Scientist: A phenylalanine on one of the target's helices presents its ring to the binder, with a loop and strands nearby. The target is a DUF4177 domain-containing protein from Paracoccaceae, and its partner is an 84-residue minibinder.

The target sequence is: MRFEYSVIPAPTRTEKSREAKTPTDRFALTLTAELNRMAAEGWEYLRADVLPSEERSGLTGRATVYHNVLVFRRPQAADPEVKRLPQPEATPAPVTTATATAPDPA

The starting binder is: SLPPVPPAALRGYRPEGPNVERLPDGRYVAYMLFSRRDGDEEVLLLILTEAFDSPRAAFDQLLRRTVDPADRAAIRRFIRRNGF

Modelled complex:
Amino acid sequence: MRFEYSVIPAPTRTEKSREAKTPTDRFALTLTAELNRMAAEGWEYLRADVLPSEERSGLTGRATVYHNVLVFRRPQAADPEVKRLPQPEATPAPVTTATATAPDPA
Amino acid sequence: SLPPVPPAALRGYRPEGPNVERLPDGRYVAYMLFSRRDGDEEVLLLILTEAFDSPRAAFDQLLRRTVDPADRAAIRRFIRRNGF
Repeated sequence: MRFEYSVIPAPTRTEKSREAKTPTDRFALTLTAELNRMAAEGWEYLRADVLPSEERSGLTGRATVYHNVLVFRRPQAADPEVKRLPQPEATPAPVTTATATAPDPA
Repeated sequence: SLPPVPPAALRGYRPEGPNVERLPDGRYVAYMLFSRRDGDEEVLLLILTEAFDSPRAAFDQLLRRTVDPADRAAIRRFIRRNGF
């Protein structure tokens, strides 16, 4: 079975909610919505990661920034006659390594 | 298995607390939420598990991913308080 993968940023902000009184409760609403959105497009949640990246800061500074990401997969249609007809322009391979048809979060 | 989240990633964050969510397929993920201020906004980060058939299994992985003793204690209190 072949899979395609999607990696998107985990939510880093929540909107204020009168219904949810704690930060954790507000975040649960946001996280649930994101997971359900992906599931509606056939994506199965696999895991989350916290990944470092180095960024330039100012002229000579360097900073490590940690990215909180969610990783999903779904079965890929194995069609040997698949052409690029559903791609009006090639979505760069980077976004297609994990998600050929999912919205690009970047 | 998933590696522990490095302590450096949590620098400047405060713990907000653990939780567990049920996925559409009926499996569970557990997480520990953290926050920090960035100007007027709060920026969030989480330690999240893979999906498991029970909350207990998800929390077991959450504990393996969480190294800070105070955070581990908060997770264990949450488990006990909620009967998982």

How do they fit together?

Colleague: Every structure and outcome here is predicted by a model, and none is measured. That ring is target F27, met by binder Y31, L33, L44 and L46. The binder's third strand makes backbone hydrogen bonds to target T12 and N68, while its opening loop rests against target R47, V50 and Y66. Each candidate is compared with the reference, the best design so far.

Scientist: What does L to F at position 44, in the third strand, do?

Colleague: Predicted affinity is much higher, and this candidate becomes the reference. Leucine touches target T12, R13 and F27. Phenylalanine keeps T12, its backbone hydrogen bond included, and F27, and trades R13 for T14 and P23. The broad ring probably spans the gap between the target's loop and helix better.

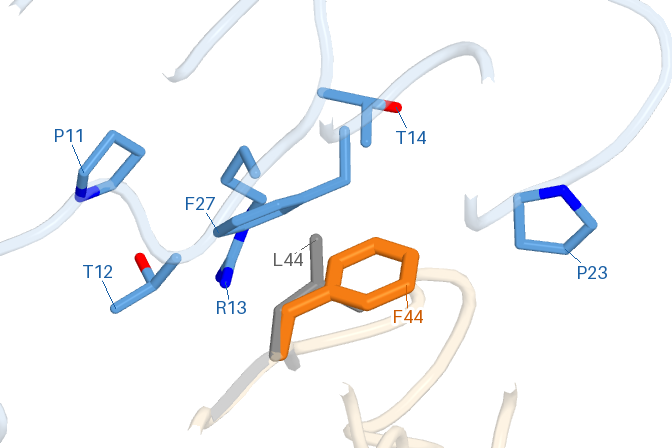
L to F at position 44, with the old side chain gray, the new one orange, and target residues including T12, T14, P23 and F27 blue. Dashes in these pictures mark polar contacts in a single prediction; only those that persist from model to model count as bonds in the text.

Scientist: And F to S at position 44, with L to I at position 48 in the same strand?

Colleague: That candidate is predicted to bind far worse. Serine retains the backbone bond but no longer reaches target T14 or P23, and isoleucine keeps target A48 but loses Y45. Both mutations thin the packing, so either may contribute.

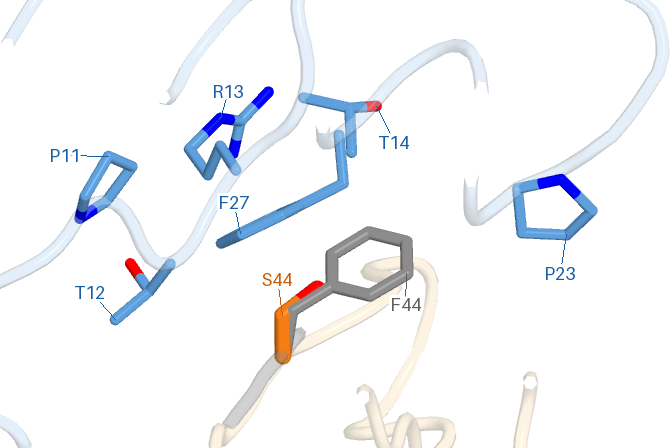
F to S at position 44, beside target T12, T14, P23 and F27.

Scientist: In the first strand, what about N to E at position 19 and E to V at position 21?

Colleague: The pair is predicted to be neutral, so the reference stays. Binder E19 still touches target T24 but sits near the like charge of D25. Valine gives up the hydrogen bond to target T32 and only grazes T32 and L35. These polar interactions seem to weigh little.

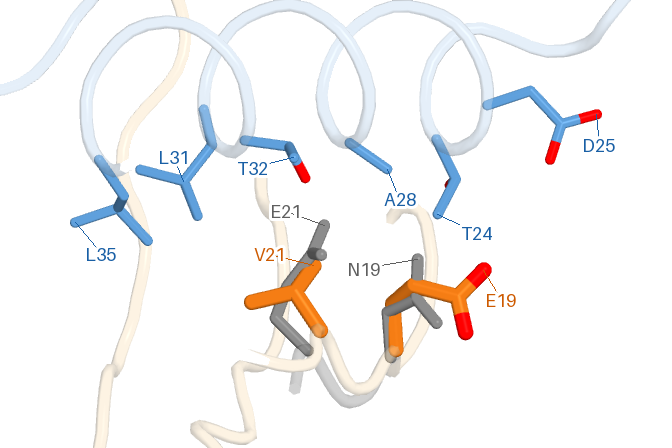
N to E at position 19 and E to V at position 21, near target T24, D25, T32 and L35.

Scientist: Take A to M at position 8, in the opening loop, with L to M at position 33, in the second strand.

Colleague: Predicted affinity is lower. Binder M8 stays on target Y66, and M33 adds target P23 to leucine's T24 and F27. Although a salt bridge forms elsewhere, binder Y31 loses target F27 and binder L48 loses target Y45. Flexible methionine may support the neighboring packing less well than leucine.

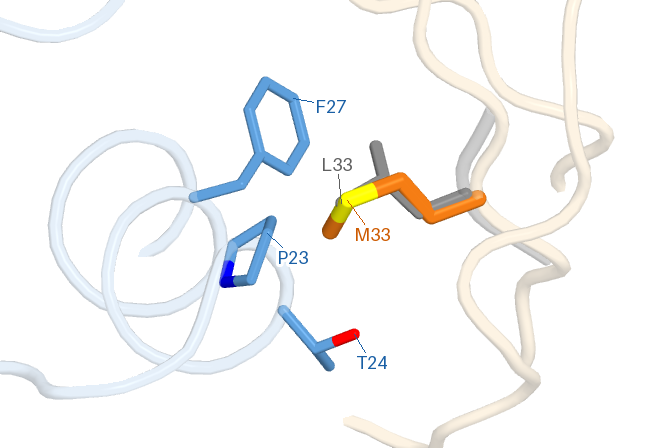
L to M at position 33, with target P23, T24 and F27.

Scientist: What comes of A to L at position 8 plus L to P at position 45?

Colleague: They are computed to be strongly unfavorable. In the reference, binder A8 touches target Y66 and binder L45 touches target N68. The candidate cannot be placed reliably on the target, so its contacts are unknown. Proline lacks a backbone NH and might disrupt the third strand at this spot, but the larger residue at 8 could also matter.

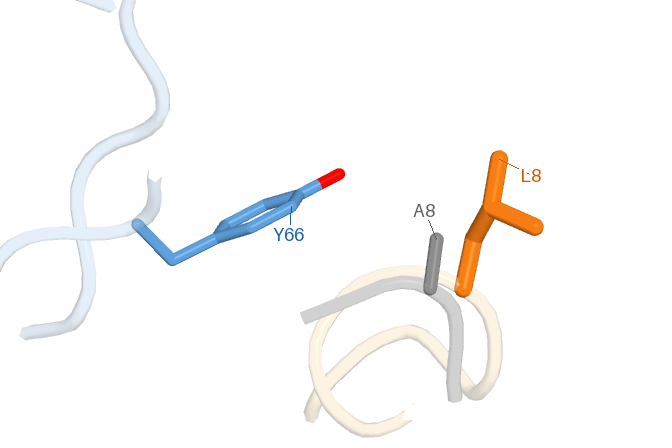
A to L at position 8, next to target Y66.

Scientist: How does L to Q at position 33 fare alone?

Colleague: It is predicted to be strongly deleterious. Glutamine remains against target F27 but loses T24, and binder L48 slips off target Y45. A polar amide is probably costly to bury where leucine offers the ring a hydrocarbon surface.

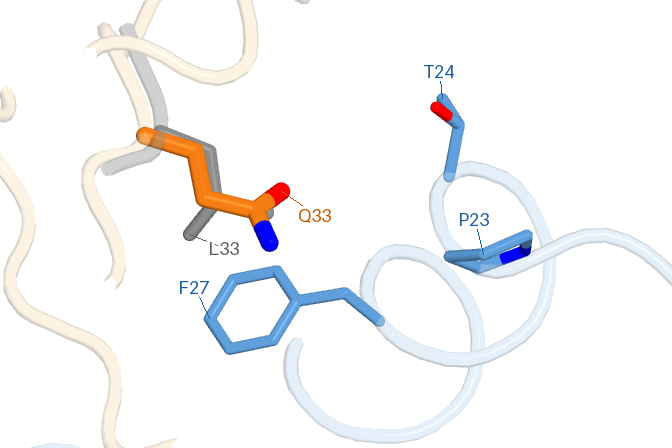
L to Q at position 33, facing target P23, T24 and F27.

Scientist: Consider A to T at position 8 and L to Q at position 46, in the third strand.

Colleague: This candidate is predicted to bind worse. Threonine replaces packing on target Y66 with a hydrogen bond. Glutamine keeps leucine's contacts with target F27 and N68, adding hydrogen bonds to N68 and the P11 backbone. Elsewhere, some packing on target T24 and Y45 disappears. The new bonds may not repay the cost of stripping water from polar groups.

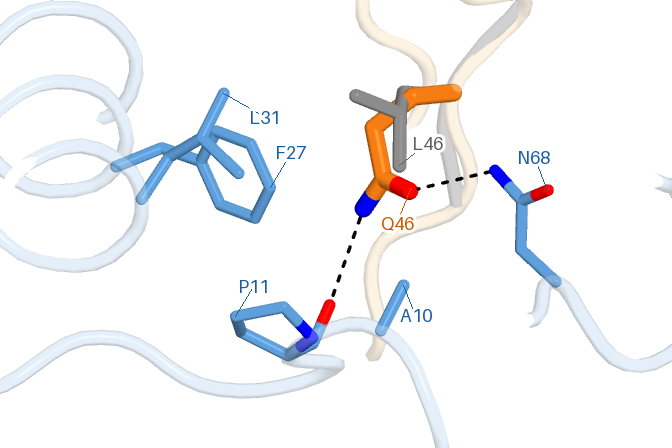
L to Q at position 46, among target P11, F27 and N68.

Scientist: What about E to N at position 21 with F to T at position 44?

Colleague: Predicted affinity is much lower. Asparagine preserves the hydrogen bond to target T32. Threonine adds bonds to the backbone of target P11 and T12, but gives up the ring's packing on T12, T14 and P23. That loss is the likelier cause, though the mutations are not separated.

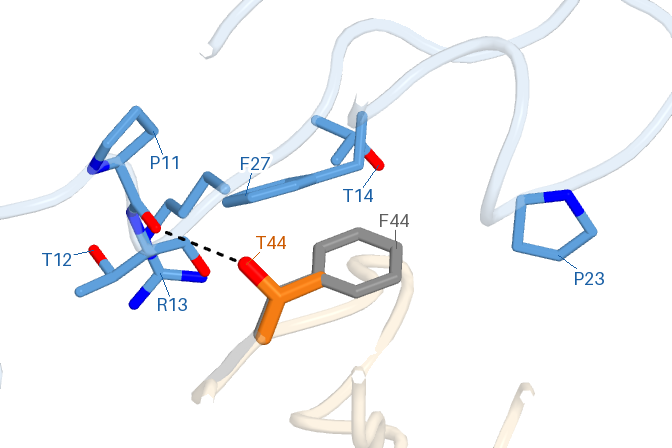
F to T at position 44, with target P11, T12, T14, P23 and F27.

Scientist: And F to N at position 44 with L to V at position 46?

Colleague: Predicted affinity is about unchanged, and the reference keeps F44. Asparagine loses target T14 and P23, as serine and threonine do, while valine maintains the contact with target F27 and the backbone bond to N68. Valine might compensate, or asparagine might suit the loop, but the contacts do not explain the tolerance.

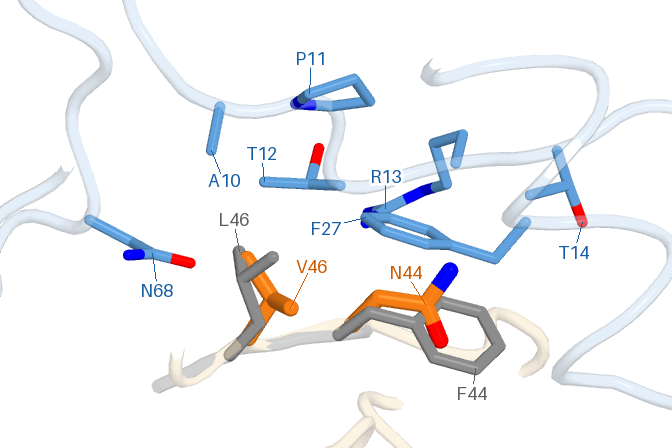
F to N at position 44 and L to V at position 46, near target T12, F27 and N68.

Scientist: In the binder's loops, what follows from A to I at position 9 and E to R at position 50?

Colleague: The combination is computed to be highly unfavorable. Isoleucine adds target V50 to its Y66 contact, but binder A8 loses target Y66 and binder Y31 loses target F27. Position 50 still lies against target R47, now with a positive charge instead of a negative one. Repulsion there and crowding around position 9 are both plausible.

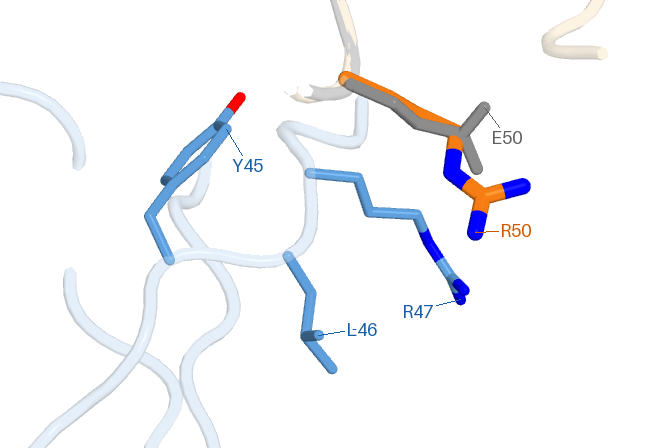
E to R at position 50, alongside target Y45, L46 and R47.

Scientist: What does P to I at position 24, in the loop after the first strand, do?

Colleague: It is predicted to be neutral and is not carried forward. Its contact shifts from target A39 to N36. Binder E21 loses its bond to target T32, and binder L23 leaves target L35 and Y45, which suggests that this edge can rearrange cheaply.

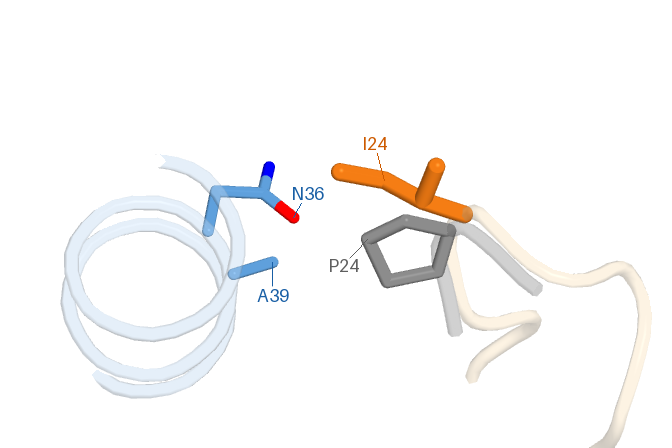
P to I at position 24, by target N36 and A39.

Scientist: Take Y to F at position 31, in the second strand, with L to F at position 45.

Colleague: This candidate is predicted to bind better, and both mutations join F44 in the reference. Without the hydroxyl, residue 31 keeps target L31 and moves from F27 to A28. Binder F45 extends beyond target N68 to V50 and Y66, and binder L48 gains target L31. Wider hydrophobic coverage may be the reason, but neither mutation can be credited alone.

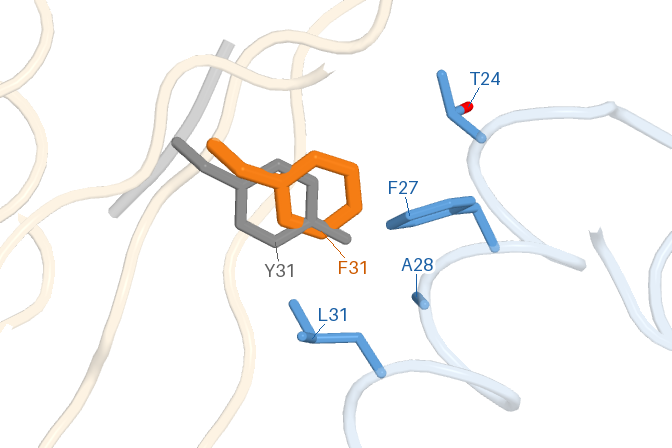
Y to F at position 31, with target F27, A28 and L31.

Scientist: On that reference, what about L to M at position 33 by itself?

Colleague: The mutation is predicted to be deleterious. Both side chains touch target T24 and F27, but binder L46 and L48 lose packing on target N68 and Y45, respectively, despite gains elsewhere. Together with the glutamine result, this suggests that leucine's branched shape matters as well as its nonpolar character.

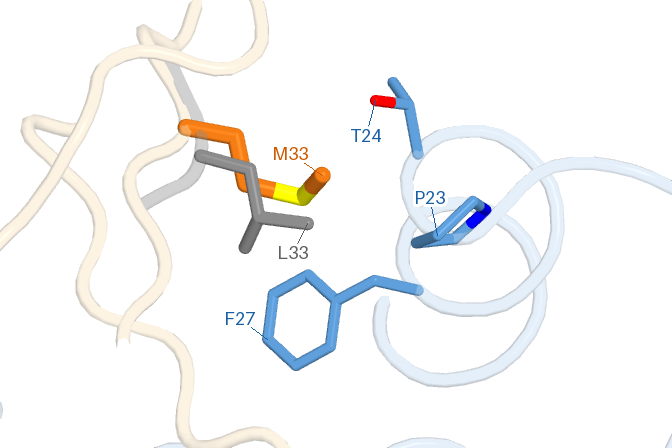
L to M at position 33, beside target P23, T24 and F27.

Scientist: And F to I at position 44?

Colleague: Predicted affinity is far lower. In this reference the ring touches target T12, R13, T14, P23 and F27. Isoleucine keeps the backbone bond but packs only against T12 and F27. Being hydrophobic is apparently no substitute for the ring's reach.

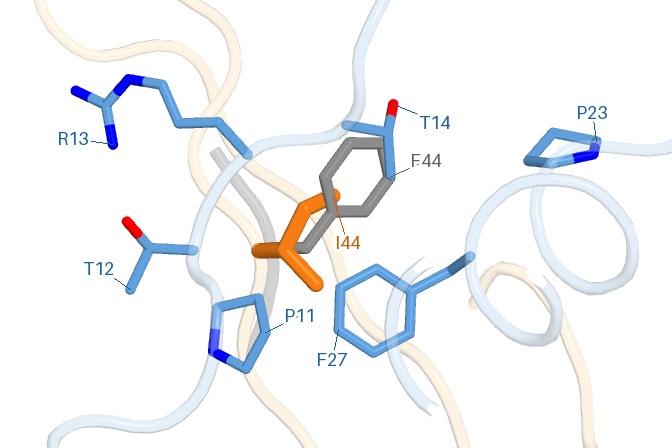
F to I at position 44, among target T12, R13, T14, P23 and F27.

Scientist: How does L to I at position 2, in the opening loop, compare?

Colleague: It is computed to be neutral, so leucine stays. Either isomer rests against target R47, a contact that seems indifferent to where the side chain branches.

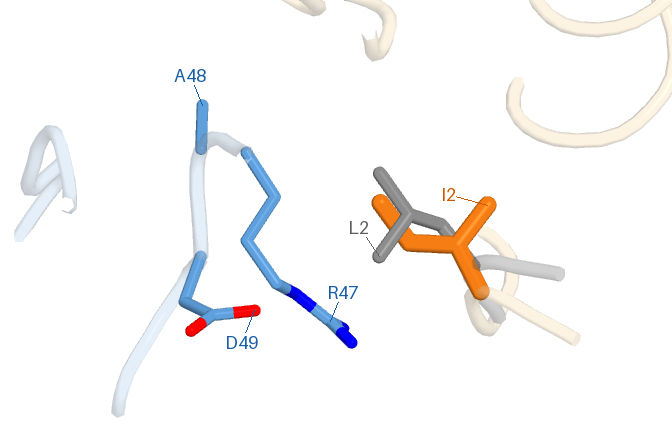
L to I at position 2, near target R47, A48 and D49.

Scientist: What about F to V at position 31 with L to P at position 46?

Colleague: Together they are predicted to be beneficial, and this becomes the reference. Valine has no lasting target contact, whereas the ring touches A28 and L31. Proline stops packing on target N68 but keeps F27 and the backbone bond to N68, presumably through its carbonyl. Binder F45 and L48 also shed contacts, so the contacts do not explain the gain. Proline might hold the backbone in a suitable shape, but its effect is not isolated.

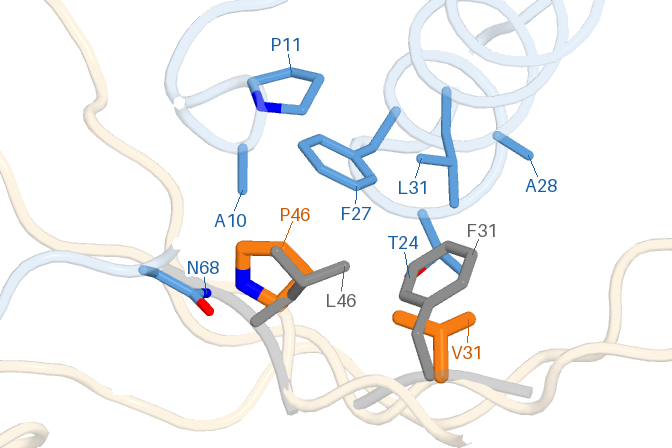
L to P at position 46 and F to V at position 31, with target F27, A28, L31 and N68.

Scientist: In the first strand, what do E to R at position 16 and N to F at position 19 do?

Colleague: The candidate is predicted to bind about equally well, leaving the reference in place. Arginine loses glutamate's contact with target P23 and merely brushes T24. Residue 19 moves from target T24 to A28 and L31, while binder F44 loses target R13. Gains and losses may cancel.

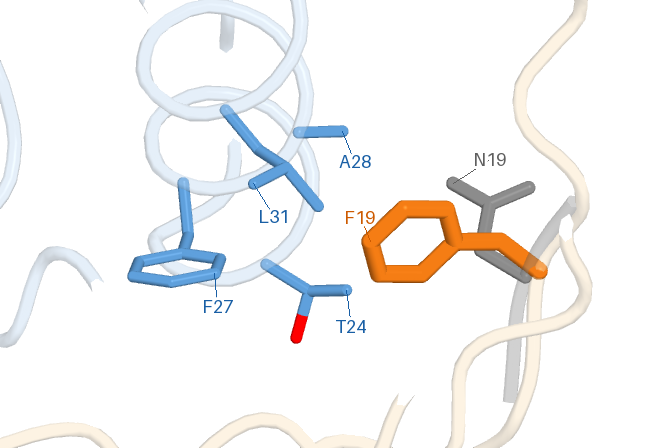
N to F at position 19, facing target T24, F27, A28 and L31.

Scientist: Which candidate is best overall?

Colleague: The one with Y to V at position 31, L to F at positions 44 and 45, and L to P at position 46. It is predicted to bind far better than the start, with a confidently modelled interface.

Its sequence is: SLPPVPPAALRGYRPEGPNVERLPDGRYVAVMLFSRRDGDEEVFFPILTEAFDSPRAAFDQLLRRTVDPADRAAIRRFIRRNGF

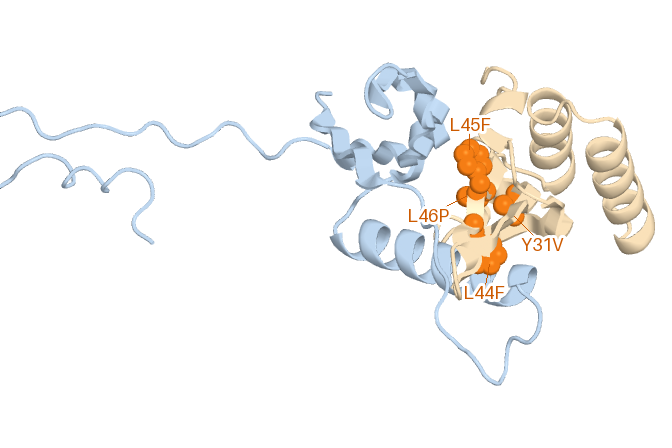
The whole final complex, with the target pale blue, the binder pale orange, and side chains that differ from the start as orange spheres.

Scientist: So what does this target want from a binder?

Colleague: The predictions favor nonpolar packing around target F27, alongside backbone hydrogen bonds from the binder's third strand to target T12 and N68. The clearest preferences are phenylalanine at binder position 44, reaching from the target's loop to P23 and F27, and leucine at 33. Phenylalanine at 45, against target V50 and N68, proline at 46 and valine at 31 are favored too, though only as members of pairs. Binder positions 2, 16, 19, 21 and 24 tolerate some change.

The predictions disfavor methionine or glutamine at 33 and isoleucine at 44. Serine and threonine at 44 also appear in poor candidates, although asparagine is tolerated alongside valine at 46. With less certainty, since these mutations come in pairs, the predictions argue against proline at 45, larger residues at 8 and 9, a positive charge beside target R47, and trading nonpolar side chains for extra hydrogen bonds near target F27.